Single and paired changes in a nanobody against UPF0102 protein BSZ40_04385

The target was the UPF0102 protein BSZ40_04385 from Actinomycetes.

Target sequence: MDTPAERGRRGEDIAVQMLTDRGLHVLARNWRAGRRGELDIVAHDPAARALVFVEVKTRTSDAYGSPASAVTPPKYRRLRQLAAAWLECHPQQAPHVRIDVVEVRLRAGNVPLVTHLQGV

Starting nanobody, numbered sequentially rather than by an antibody scheme: QLQLVESGGGLVQAGGSLRLSCTASGRTSVMGWFRQGPGKEREFVALILVVTDSTYYADSVKGRFTISRDNAKNTLYLQMNSLKSEDTAVYYCAASTYLRVDEFNFGYWGKGTRVTVSS

A model of the two together, with the target as the first chain:
Amino acid sequence: MDTPAERGRRGEDIAVQMLTDRGLHVLARNWRAGRRGELDIVAHDPAARALVFVEVKTRTSDAYGSPASAVTPPKYRRLRQLAAAWLECHPQQAPHVRIDVVEVRLRAGNVPLVTHLQGV
Amino acid sequence: QLQLVESGGGLVQAGGSLRLSCTASGRTSVMGWFRQGPGKEREFVALILVVTDSTYYADSVKGRFTISRDNAKNTLYLQMNSLKSEDTAVYYCAASTYLRVDEFNFGYWGKGTRVTVSS
């Protein structure tokens, strides 16, 4: 039985594989902005000329969930603050900035399900 | 066209071990093993993500089977230990060249290799 931390790592690994398959280049994982928080994945999308901040949501749902891909306004503001913190340290990476969500559903006894929402 | 060729199947005593191999002819994103026992539907066994080497197992084989890859040989392995009669099946290598939205969709399949576990 996986712990919450183990499930989170598995979900992030799936997100990395999916983003890489889509041509993105992962720049950082679990990047900490001091006490302000942590960015799950920072990536470059060369086709979109964008720096992409990716939030990974991992769940083990057998029940119906809301569209868990939606990011609440407080969470969105938080991600924007962390993105700005990244840019203070790395100011010359791409002309555009985007926030994405990857939702991973881990299923016992079956392959995972994965959803990618670009530009939330 | 990606081709997958399995090998290593055979007859083995309960409690024994067997290693399956699958050689891929081209680049892959996700590789895995599925199996189909007599009178049963095909079921998931294990998968590995190529970029991270992260692995996932069906509950029925967890702790007994180990999936791995040799990147230089473009070869997928399944080490099967502590074999039981319910592991008797045709084992199929499967691959995807990319992860699709909403599900892992394995578009490429080998012909299968038979594993028989006797009492």

Every structure and binding outcome here was computed, and none was measured.

The first variant was S54H. Binder S54 sat against target D13 and hydrogen-bonded to it. Predicted affinity was severely compromised. No reliable complex emerged, so there were no new contacts to inspect. A small hydroxyl suits a nearby carboxylate, and the larger histidine ring probably did not fit so close to the target helix.

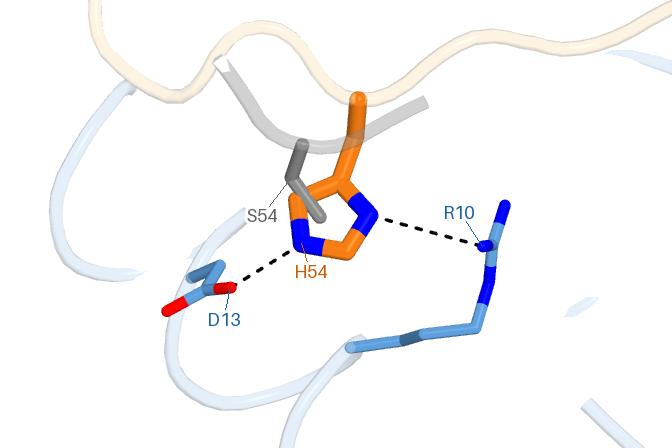
S54H beside target R10 and D13, with the old side chain gray, the new one orange and target residues blue. Dashes in these pictures mark polar contacts in a single prediction; the text counts only contacts that most of the models share.

Next came F104I, changing a binder ring that lay against target I14, V111 and P112. The predicted outcome was essentially no change in affinity, and the parent sequence kept F104. Isoleucine touched only target P112, which suggested that a smaller hydrophobic side chain could serve on this nonpolar patch.

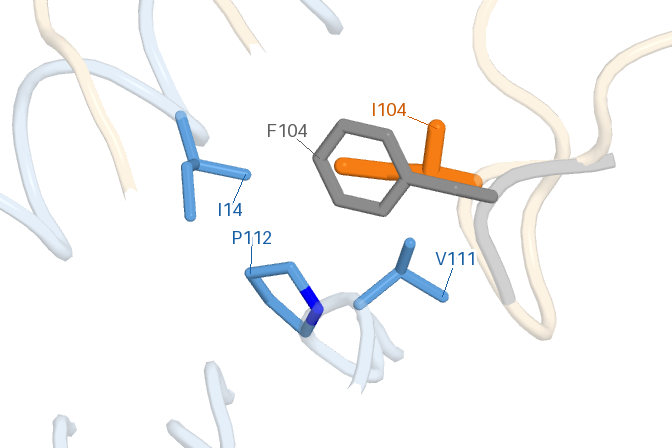
F104I with target I14, V111 and P112.

Y56R replaced a binder tyrosine that touched target R10, I14 and P112 and hydrogen-bonded to the R10 backbone. With this change, predicted binding came out far weaker than for the parent sequence. The nanobody could not be placed with confidence. Arginine likely gave up aromatic packing while bringing a positive charge close to target R10.

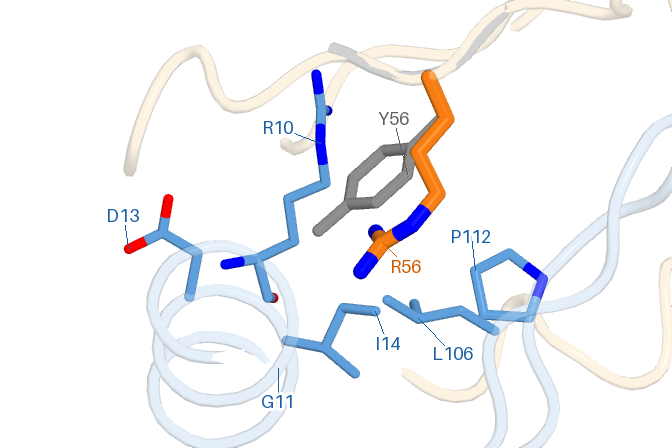
Y56R laid onto the parent pose, with target R10, G11, D13, I14, L106 and P112.

S54D and F104S were tried together, altering the binder's hydrogen bond to target D13 and its contact with target I14, V111 and P112. I'd call the pair a heavy loser for predicted binding. It gave no trustworthy pose. Aspartate may have repelled target D13, and serine may have left the nonpolar patch uncovered, but the two effects could not be separated.

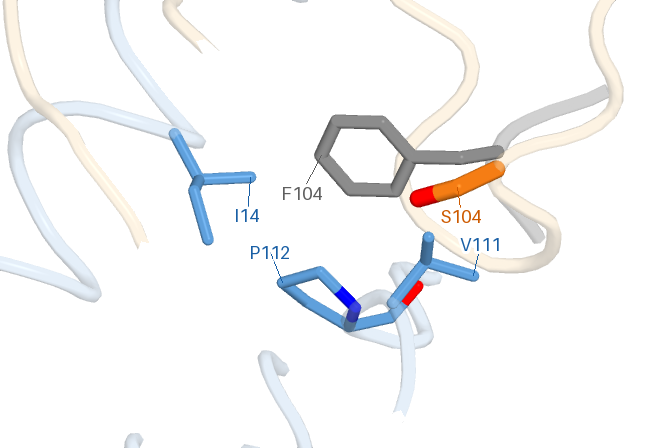
F104S laid onto the parent pose, with target I14, V111 and P112.

Another variant combined L49F and T52Y. Binder L49 rested on target D13, I14 and Q17, and binder T52 on target D13 and V16. This nanobody was expected to bind far less avidly than the parent sequence, and its binding mode was uncertain. Either new ring could have crowded the helix.

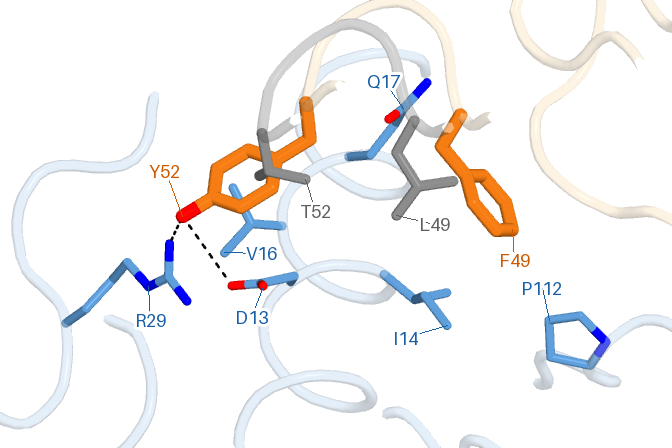
L49F and T52Y with target D13, I14, V16, Q17, R29 and P112.

T52Y was then tried alone, at the same contact with target D13 and V16. The predicted call was sharply reduced binding, again without a dependable pose. Tyrosine was thus enough to cause a large loss, probably through its bulk. The effect of L49F alone remained unknown.

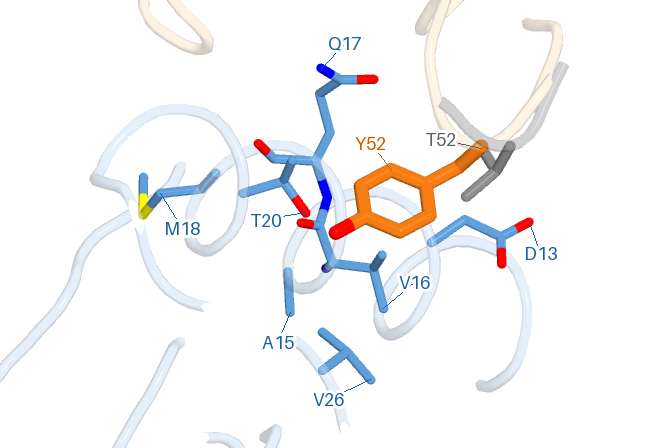
T52Y laid onto the parent pose, with target D13, A15, V16, Q17, M18, T20 and V26.

L47V changed a binder framework leucine that touched target V111. Modelled affinity was badly compromised, and the starting design remained the parent sequence. No convincing complex was found. Valine is also hydrophobic, but it is shorter and branches nearer the backbone, so it may have failed to reach the target loop or disturbed neighbouring binder residues.

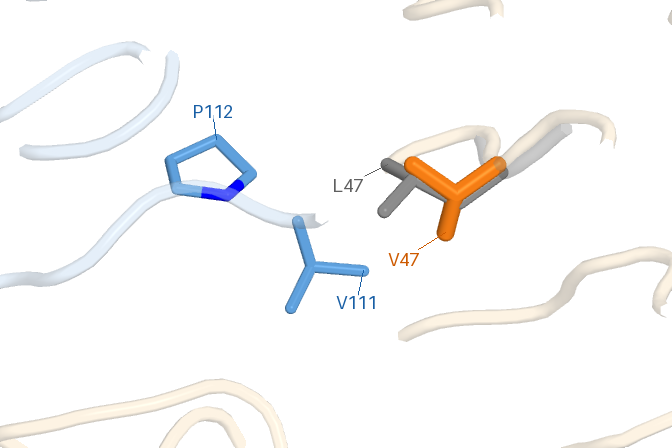
L47V with target V111 and P112.

V50S changed a binder residue whose backbone hydrogen-bonded to target Q17. The predicted outcome was a gain of affinity, and this variant became the parent sequence. Serine kept the backbone bond and added one from its side chain to the same glutamine, while binder Y98 picked up contact with target R22. Pairing a hydroxyl with the glutamine amide plausibly contributed to the gain.

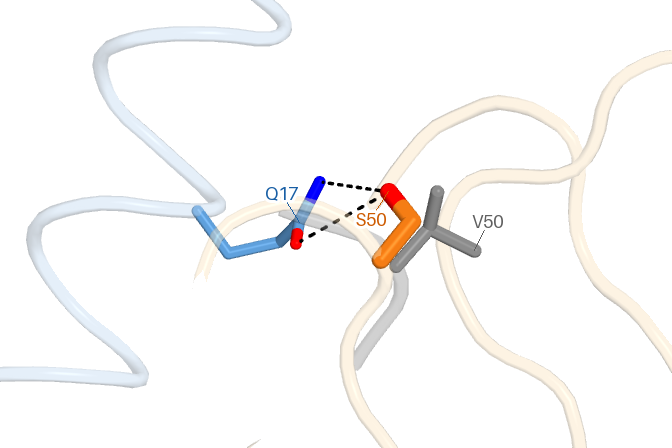
V50S with target Q17.

Y98K replaced the binder tyrosine that now lay against target D21 and R22. With lysine there, computed binding came out stronger than for the parent sequence, and the change was carried forward. Binder K98 touched only target D21. A positive charge near that acid may have helped, although no salt bridge was seen.

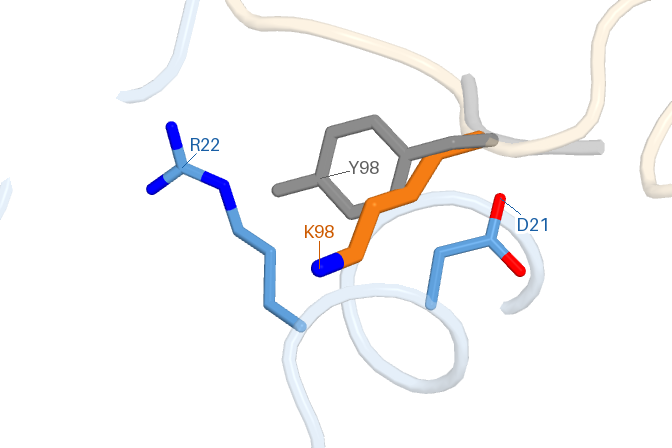
Y98K with target D21 and R22.

V51L and V101S came as a pair. Binder V51 touched target Q17 and T20, with a backbone hydrogen bond to Q17, while binder V101 only grazed target R22, V114 and H116. I'd call this pair a winner for predicted binding, and both changes entered the parent sequence. Leucine kept the old contacts and also reached target V16, and serine hydrogen-bonded to the backbone of target H116. Binder S29 and S50 lost their side-chain hydrogen bonds to target Q17, though S29 now leaned on that residue and binder Y56 gained packing against target R10. Wider coverage of the helix or the new polar contact could have been responsible, but neither change was tested alone.

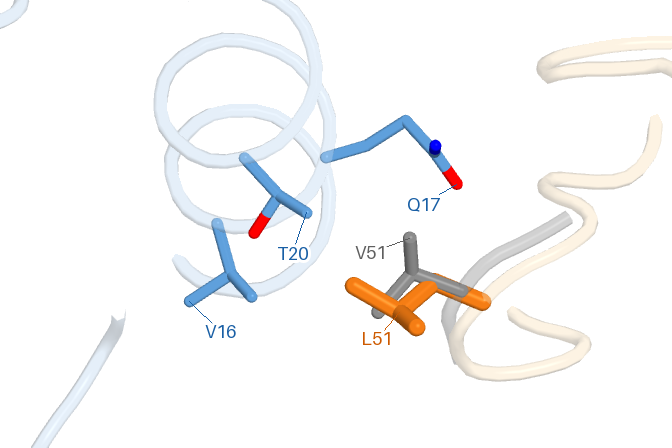
V51L with target V16, Q17 and T20.

G107D put an acid at a binder position with no lasting target contact. The variant was expected to bind about as avidly as the parent sequence and was not kept. The aspartate made no consistent contact either. A salt bridge appeared between binder K62 and target D2, without evident benefit.

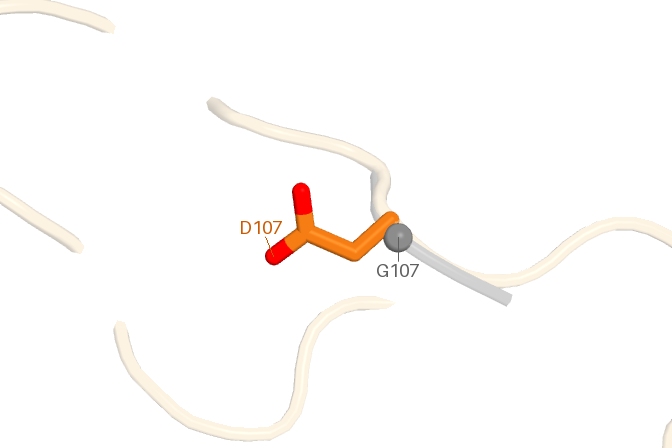
G107D, with no target residue close enough to draw.

N105D changed another binder residue that did not regularly meet the target. The predicted call was no real effect on binding, so N105 stayed. Aspartate also found no stable partner, which probably explained why the added charge mattered little.

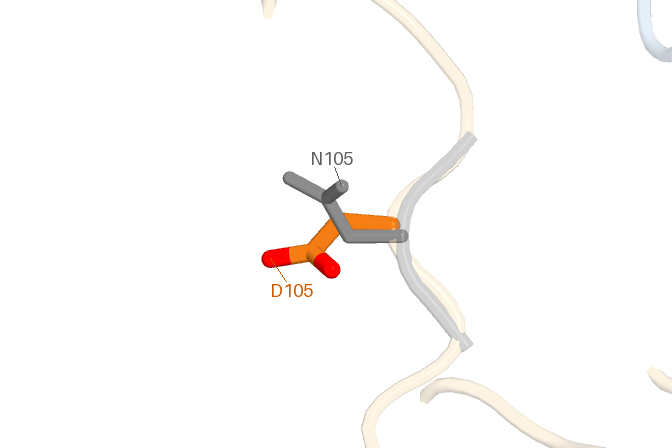
N105D, with no target residue near enough to show.

E103D shortened a binder side chain that rested on target L113. Predicted affinity was essentially unaltered, and the parent sequence kept E103. Aspartate only brushed target V114, suggesting that the contact between glutamate and leucine had contributed little.

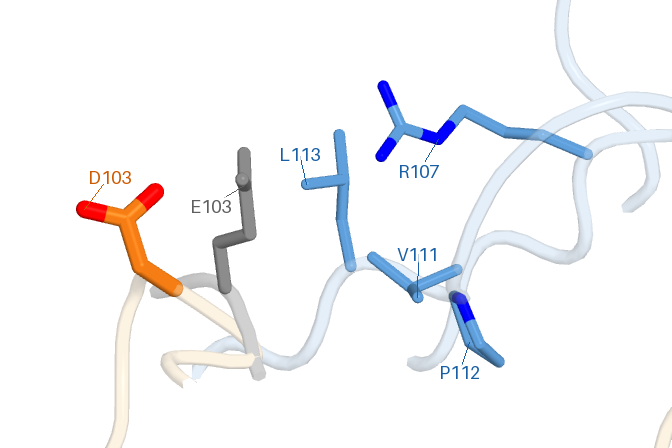
E103D with target R107, V111, P112 and L113.

S96I changed a serine near the start of the binder's CDR3 loop that had no persistent target contact. The predicted outcome was a gain of affinity, and the change joined the parent sequence. Isoleucine did not settle against the target either. However, binder R100 now touched target D21, hydrogen-bonded to its backbone, and used its own backbone to bond to target R22. Binder S101 lost its bond to target H116. The effect was presumably indirect, perhaps through the branched side chain reshaping or steadying the loop.

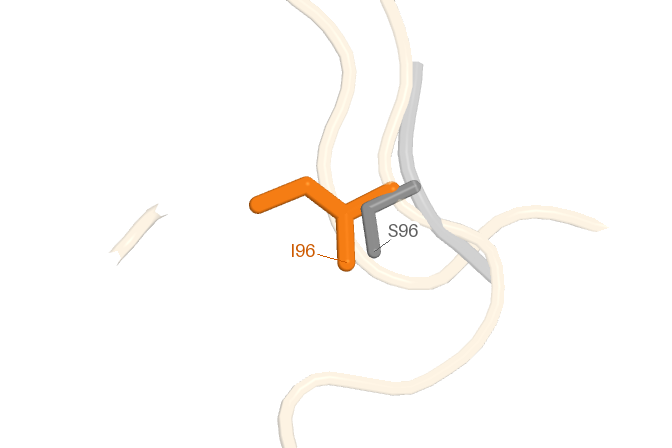
S96I, with no target residue close enough to draw.

T55W and F104R were tried together. The backbone of binder T55 hydrogen-bonded to target R10, and binder F104 covered target I14, V111, P112 and V114. With both changes, modelled binding came out weaker than for the parent sequence, and neither was kept. Tryptophan hardly reached target R10. Arginine touched target L113 and made a backbone hydrogen bond to target R107, but sat near that residue's positive charge. Binder F44 shifted from target N110 and V111 to G109, and binder L51 lost target V16. In exchange, binder I96 reached target V111 and binder S50 regained its side-chain bond to target Q17. Repulsion, lost nonpolar packing and the missing bond to target R10 were all plausible causes, so neither change could be blamed alone.

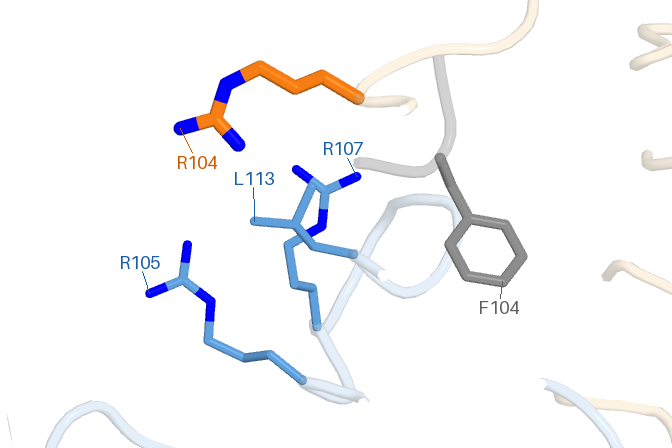
F104R with target R105, R107 and L113, with the old binder laid onto the new pose.

R100G removed the side chain of a binder arginine that touched and hydrogen-bonded to target D21 and R22. I'd call it neutral for predicted binding, and R100 stayed. Glycine only skimmed target M18 and V114. Binder D102 lost a salt bridge to target R22 and binder S29 lost contact with target Q17, while binder S101 recovered its bond to the target H116 backbone. The contacts did not readily explain the even result, which cast doubt on the arginine side chain as the source of the S96I gain.

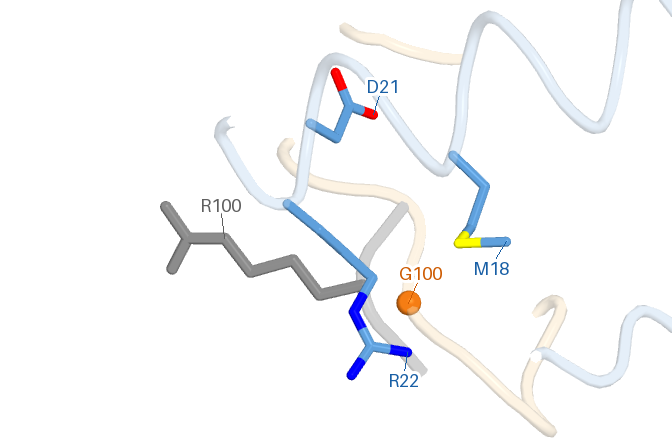
R100G with target M18, D21 and R22.

Y56W enlarged a binder ring that by then lay against target R10, L106 and P112 and hydrogen-bonded to the target R107 backbone. This nanobody was expected to bind about as avidly as the parent sequence, which kept Y56. Tryptophan retained those contacts, added packing against target R107 and bonded to the target N110 backbone. Either aromatic side chain seemed to suit the site, and the extra contacts brought no clear advantage.

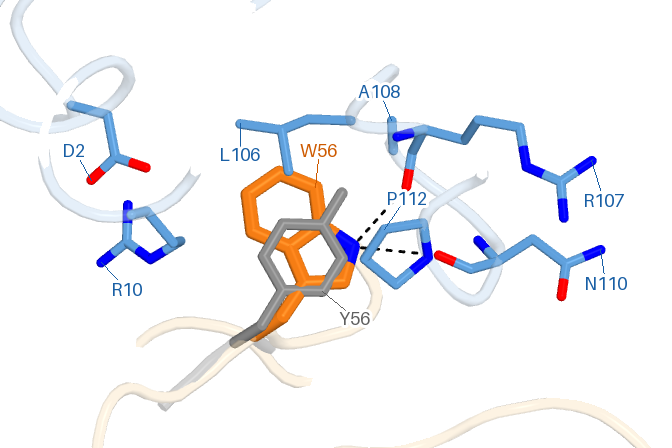
Y56W with target D2, R10, L106, R107, A108, N110 and P112.

The best design overall carried V50S, V51L, S96I, Y98K and V101S. It had a confidently modelled interface and was predicted to bind far better than the starting nanobody.

Final sequence: QLQLVESGGGLVQAGGSLRLSCTASGRTSVMGWFRQGPGKEREFVALILSLTDSTYYADSVKGRFTISRDNAKNTLYLQMNSLKSEDTAVYYCAAITKLRSDEFNFGYWGKGTRVTVSS

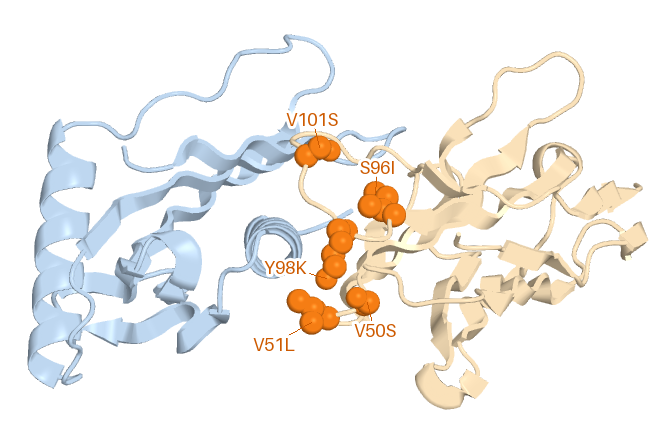
The whole final complex, with the target pale blue, the binder pale orange and the side chains that differ from the start as orange spheres.

Overall, the predictions favored a binder that fitted closely along the target helix from R10 to R22 and covered the neighbouring target stretch from L106 to V114. On the helix, they favored compact side chains at binder 52 and 54 beside target D13, serine over valine at binder 50 beside target Q17, and lysine over tyrosine at binder 98 beside target D21. Binder L49 and L51 supplied nonpolar packing, although L51 was favored only as a pair with S101. Binder L99 on the helix and the backbone pairing of binder D102 with target V114 were present at both start and finish, but those positions were never varied.

Against the target loop, the predictions favored leucine over valine at binder 47, an aromatic ring at 56, and a hydrophobic residue such as phenylalanine or isoleucine at 104. They also preferred isoleucine at binder 96, despite its lack of direct contact, while binder 100, 103, 105 and 107 each tolerated the one change tried. They argued against bulky rings at binder 52 or 54, a shorter side chain at 47 and arginine at 56. With less certainty, because those changes came in pairs, they also disfavored an acid facing target D13 and a polar or positively charged residue at binder 104.